The target was the Hpt domain-containing protein from Georgenia.

Target sequence: MVDRSSVTQLLGEVGATATAGMIDRFLDMLPARVARLRRAVAAGELPELRDATLSLGCSATMLGAHPLAAACERCRTTDRASAQTALAEVERVAPLTSQELLSALPGLSSGR

Starting minibinder sequence: MIDLSKEEVEEVVKEAKKLIEAAKKGKIDEETLKKLKRPLLFKLLFYAEKNEDEEVFKIVYELRQV

Modelled complex:
């Protein structure tokens, strides 16, 4: 779920403190961001769904969470008929992504 | 470097928009574009995350598309 080389590259570019901070922030915001997607799909509001994916998708891409970033892009580009399927993919991969990022935080202990 | 004020991020947004426009016109080779956009992406994303700034997230998304 998470490309380790992306996290290693981020570590080299911004340091352990900033990398851990980004991961912590991502994990803190994840439930609210998924809930925002879920509400947009339930309401049938495609423009809101497109807006709601931006933060999650952009942050997932930076962290190397490529399956989650791809799921966010599917949500962003979905039509109303496919929106539930697109959301289901985010809901499937988000907890797996979260678990891998959470396990990566101890490896950054030199900066935490 | 990555903890920007609102005024500082506005300058980075201006730079990002210039780069997006130049890239759309085909004025920049792919390798140079990757090199130029990466530091902007870091600055914008860290600001957007810290401040929950949806407009800056839109710029991040646009910049990644080019």
């Amino acid at each position: 779920m998470v490309d380790r080389s992306s996290v290693t590259q981020l570590l080299g570019e911004v340091g352990a403190t900033a990398t851990a901070g980004m991961i912590d922030r991502f994990l803190d915001m994840l439930p609210a961001r998924v809930a925002r997607l879920r509400r947009a799909v339930a309401a049938g509001e495609l423009p809101e769904l497109r807006d709601a994916t931006l933060s999650l998708g952009c942050s997932a891409t930076m962290l190397g969470a490529h399956p989650l970033a791809a799921a966010c892009e599917r949500c962003r580009t979905t039509d109303r008929a496919s929106a539930q399927t697109a959301l289901a993919e985010v809901e499937r991969v988000a907890p797996l992504t979260s678990q891998e990022l959470l396990s990566a935080l101890p490896g950054l202990s030199s900066g935490r | 470097m990555i903890d920007l004020s609102k005024e500082e991020v506005e300058e980075v947004v201006k730079e990002a928009k210039k780069l997006i426009e130049a890239a759309k016109k085909g004025k920049i080779d792919e390798e140079t574009l990757k090199k130029l956009k990466r530091p902007l992406l870091f600055k914008l994303l860290f600001y957007a995350e810290k401040n929950e700034d949806e407009e800056v997230f839109k710029i991040v998304y646009e910049l990644r598309q080019v």

All structures and outcomes described here were computed predictions, untested by experiment.

The first design put valine in place of the binder's Ile2, a loop residue that grazed target Ala18, and arginine in place of Gln65, which had no steady partner from its position on helix 3. Relative to the starting binder, the swaps made the predicted interaction weaker. Val2 rested on target Val14 and Arg65 formed a salt bridge with target Glu73, contacts that did not explain the loss. The starting binder remained the template, the best design so far and the base for further swaps.

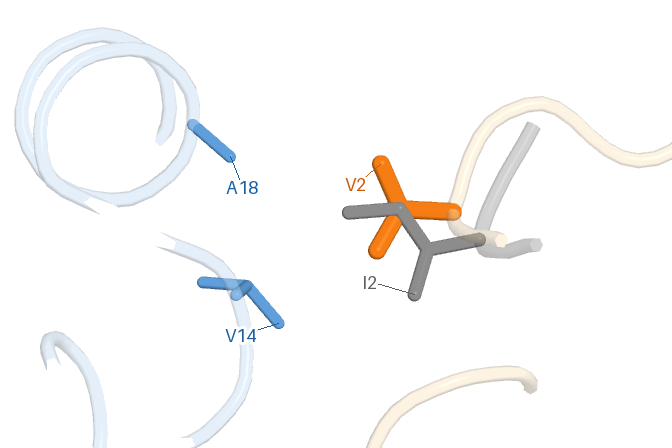
Valine (orange) in place of Ile2 (gray), with target Val14 and Ala18 (blue). These views use one predicted model apiece and draw its polar contacts as dashes; only those that persist from model to model count as bonds in the text.

Next came aspartate in place of Glu49 on helix 2 and leucine in place of Tyr61 on helix 3. Glu49 had touched target Met22, formed a salt bridge with Arg33 and made hydrogen bonds to Arg25 and Ser59. Tyr61 had lain against target Leu54 and Arg76, hydrogen-bonding to Glu73 and Arg76. The target was predicted to find this binder a far looser partner. No reliable bound structure emerged; shorter side chains may have fallen short of their polar partners, but neither swap could be blamed alone.

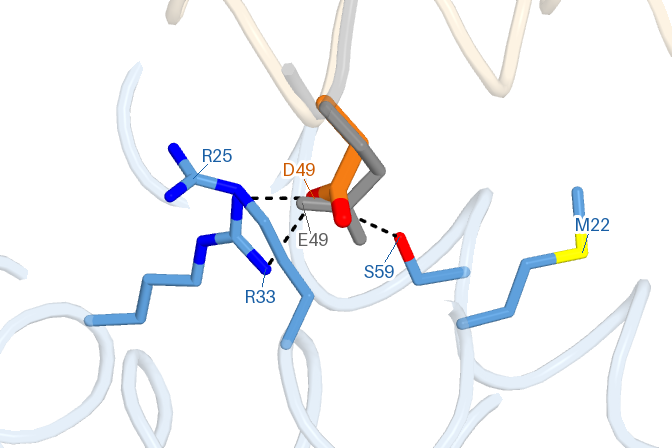
Aspartate in place of Glu49, with target Met22, Arg25, Arg33 and Ser59.

The third design had tyrosine in place of Lys50, which brushed target Arg25 from helix 2, and valine in place of Phe57, which covered target Leu54, Ser55 and Cys58 from helix 3. Against the template, it lost heavily on predicted binding. It could not be placed on the target with confidence, perhaps because valine was too small to replace the ring.

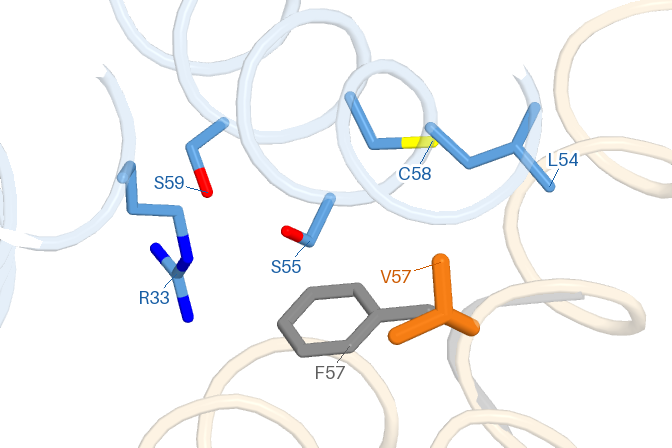
Valine in place of Phe57, with target Leu54, Ser55 and Cys58.

Threonine in place of Ser5, a loop residue without steady contacts, was paired with phenylalanine in place of Leu45, which sat on helix 2 against target Met22, Cys58, Ser59 and Met62. What the pair did, basically, was leave predicted binding as it was. Thr5 stayed unengaged, and Phe45 kept all those neighbors but Cys58. Binder Lys50 gained a backbone hydrogen bond with target Arg25, while binder Phe57 left target Leu54. The methionines' flexible side chains seemed able to accommodate a ring.

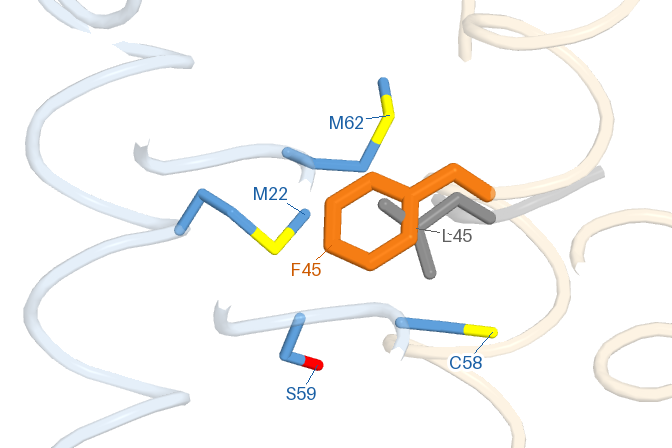
Phenylalanine in place of Leu45, with target Met22, Cys58, Ser59 and Met62.

The fifth design put aspartate in place of Glu54 on helix 3 and phenylalanine in place of Tyr61. Glu54 had paired with target Arg36 beside the like-charged Asp51, and Tyr61 had hydrogen-bonded to target Glu73 and Arg76. The swaps made the modelled interaction much weaker than the template's. Losing the tyrosine hydroxyl or the acid's reach might have mattered, but there was no trustworthy structure to inspect.

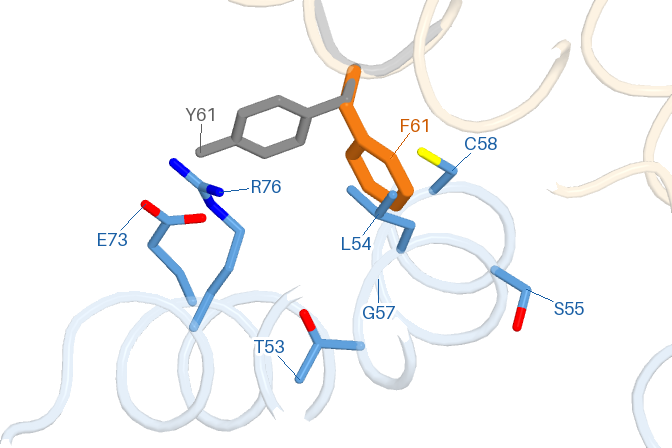
Phenylalanine in place of Tyr61, laid onto the template's pose, with target Leu54, Glu73 and Arg76.

Valine then went in place of Leu45, beside target Met22, Cys58, Ser59 and Met62, and glutamine in place of Arg64, which leaned on target Thr61 from helix 3. The target was expected to find this a far tighter partner, and it became the template. Val45 kept only the methionines, while Gln64 lay against target Cys58 and Thr61 and hydrogen-bonded to the Cys58 backbone. Binder Glu49 added a salt bridge to target Arg25, and binder Tyr61 reached Cys58. A neutral amide suits an exposed backbone group, so that bond plausibly helped, although the swaps were not tested separately.

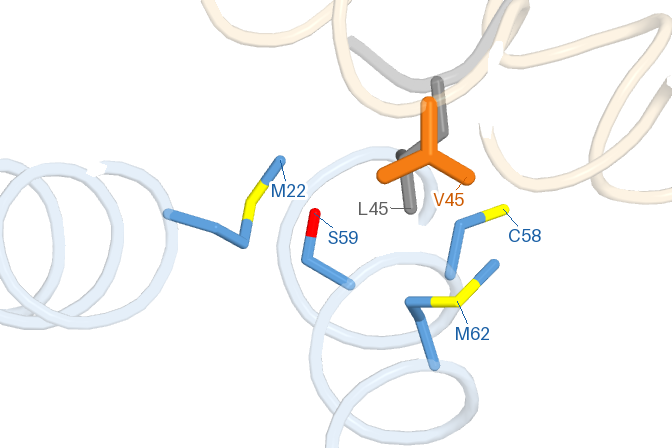
Valine in place of Leu45, with target Met22, Cys58, Ser59 and Met62.

The seventh design had leucine in place of Glu49, partner to target Arg25, Arg33 and Ser59, and asparagine in place of Gln64, partner to target Cys58 and Thr61. Against the new template, it lost on computed binding by a wide margin. Leu49 touched target Arg25, Met29 and Ser59 without polar bonds, and Asn64 merely skimmed Thr61. Binder Glu54 picked up target Arg33, apparently too little to offset the bonds lost at both sites.

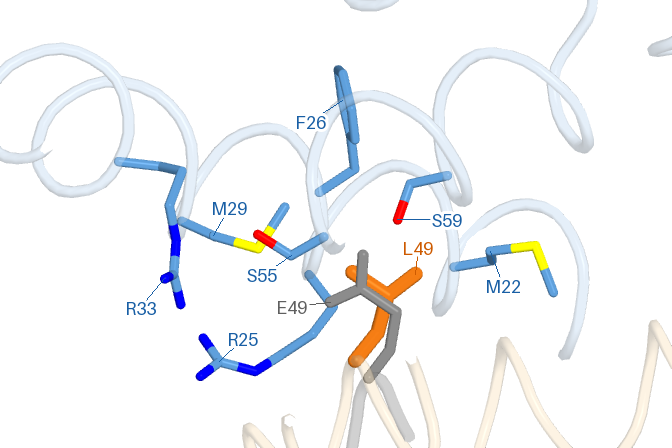
Leucine in place of Glu49, with target Arg25, Met29, Arg33 and Ser59.

Isoleucine in place of Phe42, whose ring on helix 2 met target Glu13, Val14 and Met62, came with arginine in place of the unengaged Gln65. Their effect was to boost predicted binding, and both were carried into the template. Ile42 kept Glu13 and Val14, and Arg65 formed a salt bridge with target Glu73. Binder Glu49 settled against target Ser59, and binder Tyr61 traded packing on target Cys58 for Glu73. The smaller residue at 42 may have improved the seating, since the same salt bridge had accompanied a loss in the first design.

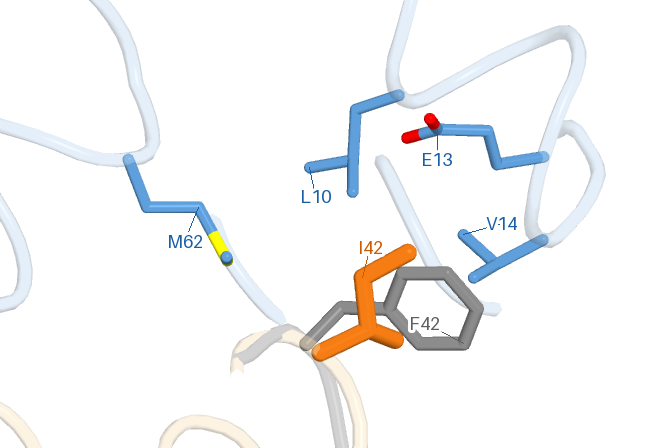
Isoleucine in place of Phe42, with target Leu10, Glu13, Val14 and Met62.

The ninth design put isoleucine in place of Glu52, a loop residue that paired with target Arg25 and touched Met29, and valine in place of Gln64, which bonded to the target's Cys58 backbone. Relative to the template, the predicted interaction was weaker. Ile52 kept only Met29, Val64 had no lasting contact, and binder Glu49 also lost its salt bridge to Arg25. Hydrocarbon side chains cannot supply such polar bonds, which probably accounted for the decline.

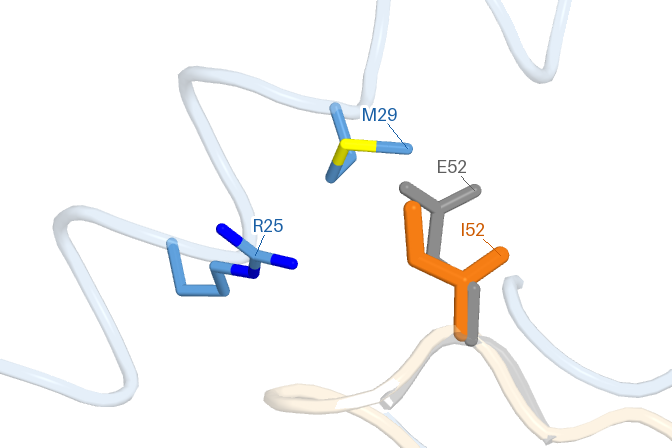
Isoleucine in place of Glu52, with target Arg25 and Met29.

Serine was tried in place of Phe57, over target Leu54, Ser55 and Cys58, with isoleucine in place of Arg65, opposite target Glu73. The target was predicted to find the result a looser partner. Ser57 no longer reached Cys58, Ile65 found no partner, and the salt bridge from binder Glu49 to target Arg25 disappeared. As with valine earlier, a small residue at 57 may have buried too little surface.

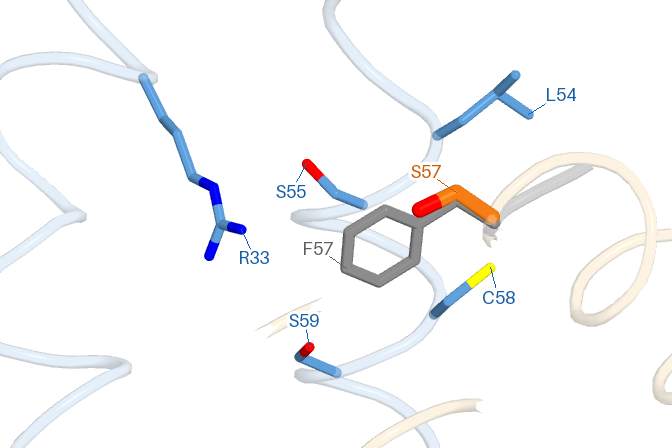
Serine in place of Phe57, with target Leu54, Ser55 and Cys58.

The eleventh design had serine in place of Ile42, next to target Glu13 and Val14, and asparagine in place of Gln64, next to target Cys58 and Thr61. It lost to the template on modelled binding. Both new residues made only glancing contact, although binder Arg38 and Phe46 gained target Gln9 and Val14, respectively. Reach was a likely problem: asparagine carries glutamine's amide on a chain one carbon shorter, and serine offers little to pack with.

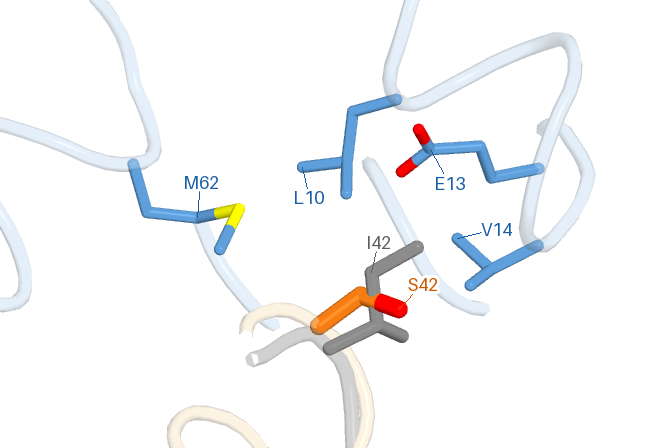
Serine in place of Ile42, with target Leu10, Glu13, Val14 and Met62.

Glycine in place of Lys27, in a loop, and glutamate in place of Thr32, on helix 2, changed residues with no stable hold on the target. Basically, they left predicted binding where it was. Neither new residue engaged the target, which presumably explained the tie.

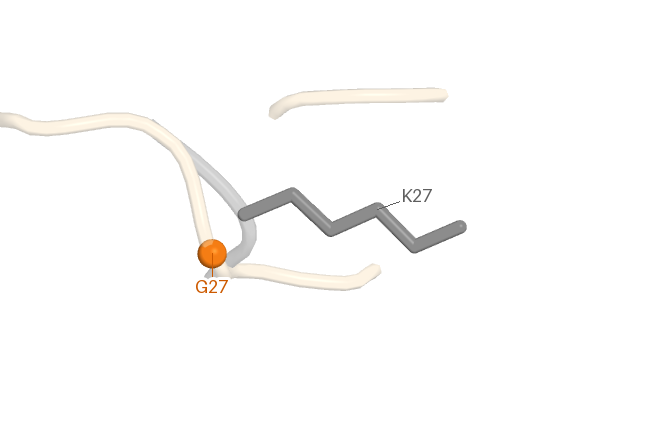
Glycine in place of Lys27, with no target residue near enough to draw.

The thirteenth design put valine in place of Ile2, by then resting on target Val14, and asparagine in place of Glu54, near target Arg36 and Asp51. The computed interaction was neither stronger nor weaker than the template's. Val2 kept Val14, though binder Ile42 lost it, and Asn54 only brushed target Asp51 and Leu54. Removing the charge gave up an attraction and a repulsion together, and these may have cancelled.

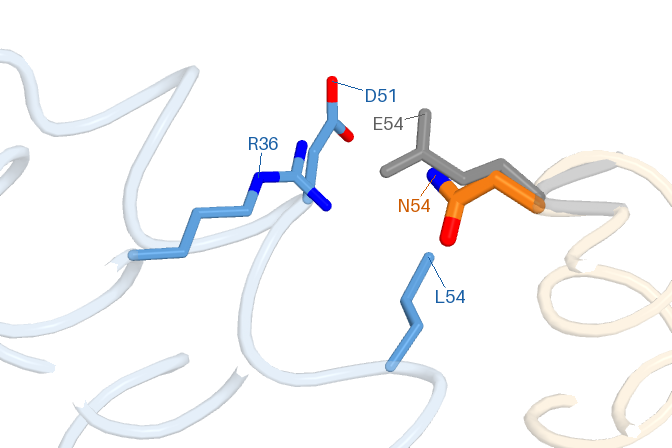
Asparagine in place of Glu54, with target Arg36, Asp51 and Leu54.

Leucine in place of Val45, against target Met22 and Met62, accompanied methionine in place of Glu54, the partner of target Arg36. The target was expected to find this an essentially unchanged partner. Leu45 regained target Cys58 and Ser59, Met54 lay on target Leu54, and binder Glu52 paired with target Arg33. These gains perhaps balanced the missing Arg36 salt bridge.

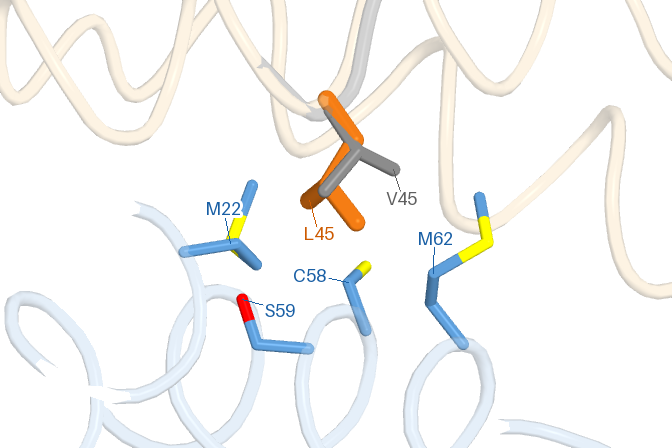
Leucine in place of Val45, with target Met22, Cys58, Ser59 and Met62.

The fifteenth design had alanine in place of Glu54, beside target Arg36 and Asp51, and methionine in place of Lys58, which lay on target Leu54 from helix 3. It roughly tied with the template on predicted binding. Ala54 scarcely reached Leu54, while Met58 preserved the packing there, suggesting that lysine had contributed through its carbon chain more than its charge.

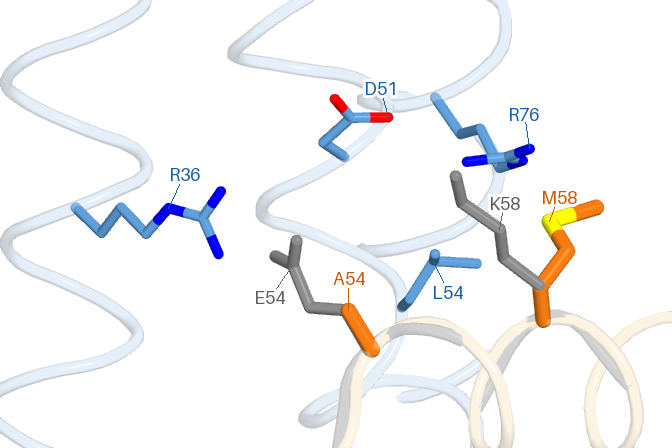
Alanine in place of Glu54 and methionine in place of Lys58, with target Arg36, Asp51, Leu54 and Arg76.

Arginine then went in place of Phe46, which covered target Ala18 and Met22 from helix 2, and tyrosine in place of Phe57, on target Leu54, Ser55 and Cys58. What these swaps did was reduce modelled binding. Tyr57 kept its neighbors and added a hydrogen bond to target Arg33, but Arg46 lost Ala18. Binder Val45 and Glu49 both came off Met22, and Glu49 lost its salt bridge to target Arg25. A charge on this nonpolar patch may have unsettled helix 2, though the tyrosine could not be cleared.

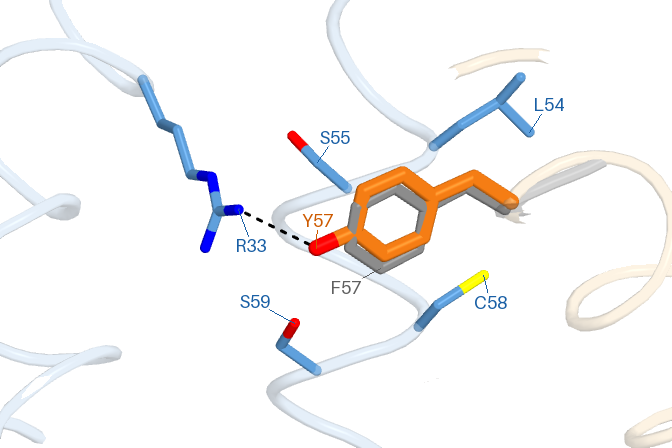
Tyrosine in place of Phe57, with target Arg33, Leu54, Ser55 and Cys58.

The seventeenth design combined leucine in place of Val45, on target Met22 and Met62, with asparagine in place of Glu54, opposite target Arg36. Relative to the template, the predicted interaction was about as strong. Leu45 again added target Cys58 and Ser59, Asn54 made only faint contacts, and binder Glu52 gained target Arg33 while leaving Met29. The Arg36 salt bridge again looked dispensable.

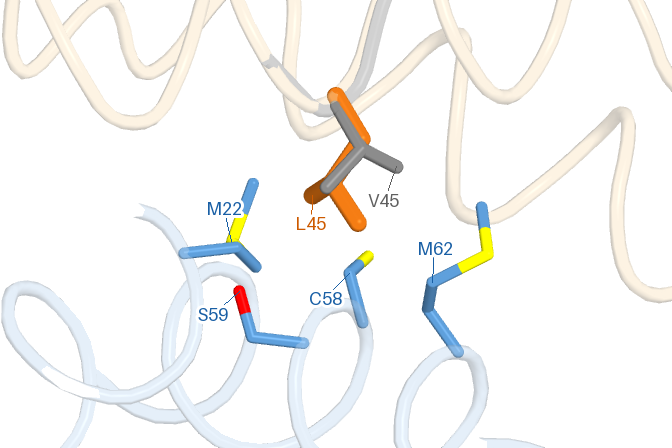
Leucine in place of Val45, beside target Met22, Cys58, Ser59 and Met62.

Aspartate in place of Glu54 and isoleucine in place of Arg65 altered the residues paired with target Arg36 and Glu73, respectively. The target was predicted to find this much the same partner as the template. Asp54 still reached Arg36, whereas Ile65 lost Glu73 and binder Glu49 lost its salt bridge to target Arg25. Those same losses had occurred in the tenth design, so its decline more likely arose from serine at 57.

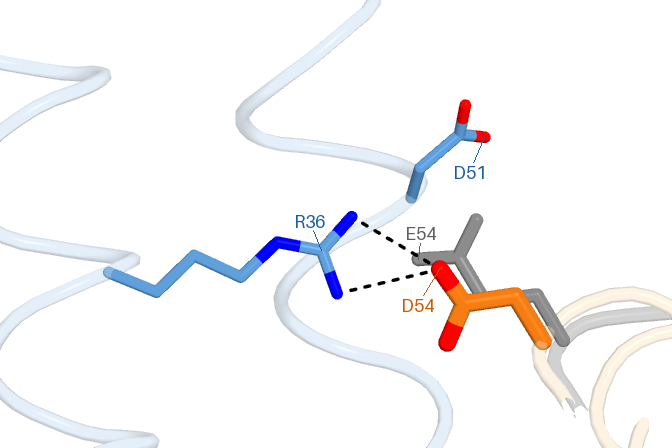
Aspartate in place of Glu54, with target Arg36 and Asp51.

The nineteenth design put leucine in place of both Val45, on target Met22 and Met62, and Tyr61, which touched target Leu54, Glu73 and Arg76 and hydrogen-bonded to Glu73. Against the template, it about tied on computed binding. Leu45 spread onto target Cys58 and Ser59, Leu61 kept only Arg76, and binder Arg65 came near that like charge. Extra packing, including binder Ile42 on target Leu10, may have compensated. Tyrosine thus appeared replaceable here, and with aspartate at 54 also tolerated, the fifth design's large loss on the original template remained unexplained.

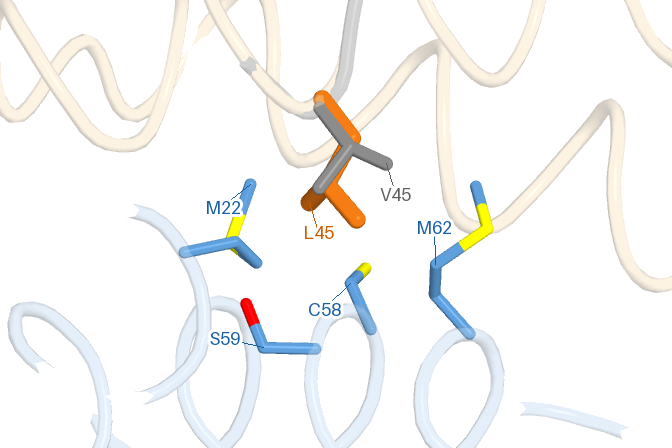
Leucine in place of Val45, among target Met22, Cys58, Ser59 and Met62.

The best design overall was the eighth, carrying Ile42, Val45, Gln64 and Arg65. It had a confidently modelled interface and was predicted to bind far better than the starting binder.

Its sequence: MIDLSKEEVEEVVKEAKKLIEAAKKGKIDEETLKKLKRPLLIKLVFYAEKNEDEEVFKIVYELQRV

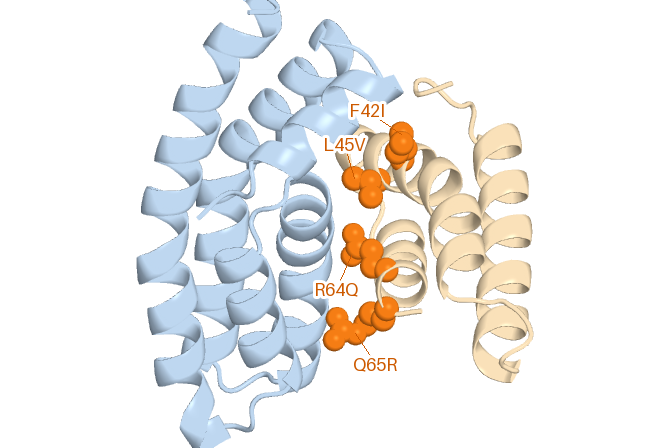
The whole final complex, with the target pale blue, the binder pale orange and the side chains changed from the start as orange spheres.

For this target, the predictions favored nonpolar packing combined with polar side chains long enough to reach their partners. On binder helix 2, that meant isoleucine at 42 against target Glu13 and Val14, a hydrophobic residue at 45 against Met22 and Met62, and phenylalanine at 46 over Ala18 and Met22. On helix 3, it meant phenylalanine at 57 over target Leu54, Ser55 and Cys58. The favored polar anchors were binder Glu49, facing target Arg25, Arg33 and Ser59 with possible support from binder Glu52, and binder Gln64 at the target's Cys58 backbone. Because designs restoring Leu45 all tied, Gln64 was the likelier source of the largest gain.

Binder positions 54, 58, 61 and 65 each accepted other side chains in the best template. The changes to avoid, though always tested alongside another swap, were shortening or neutralizing Glu49, shortening Gln64, shrinking Phe57, and placing serine at 42 or arginine at 46.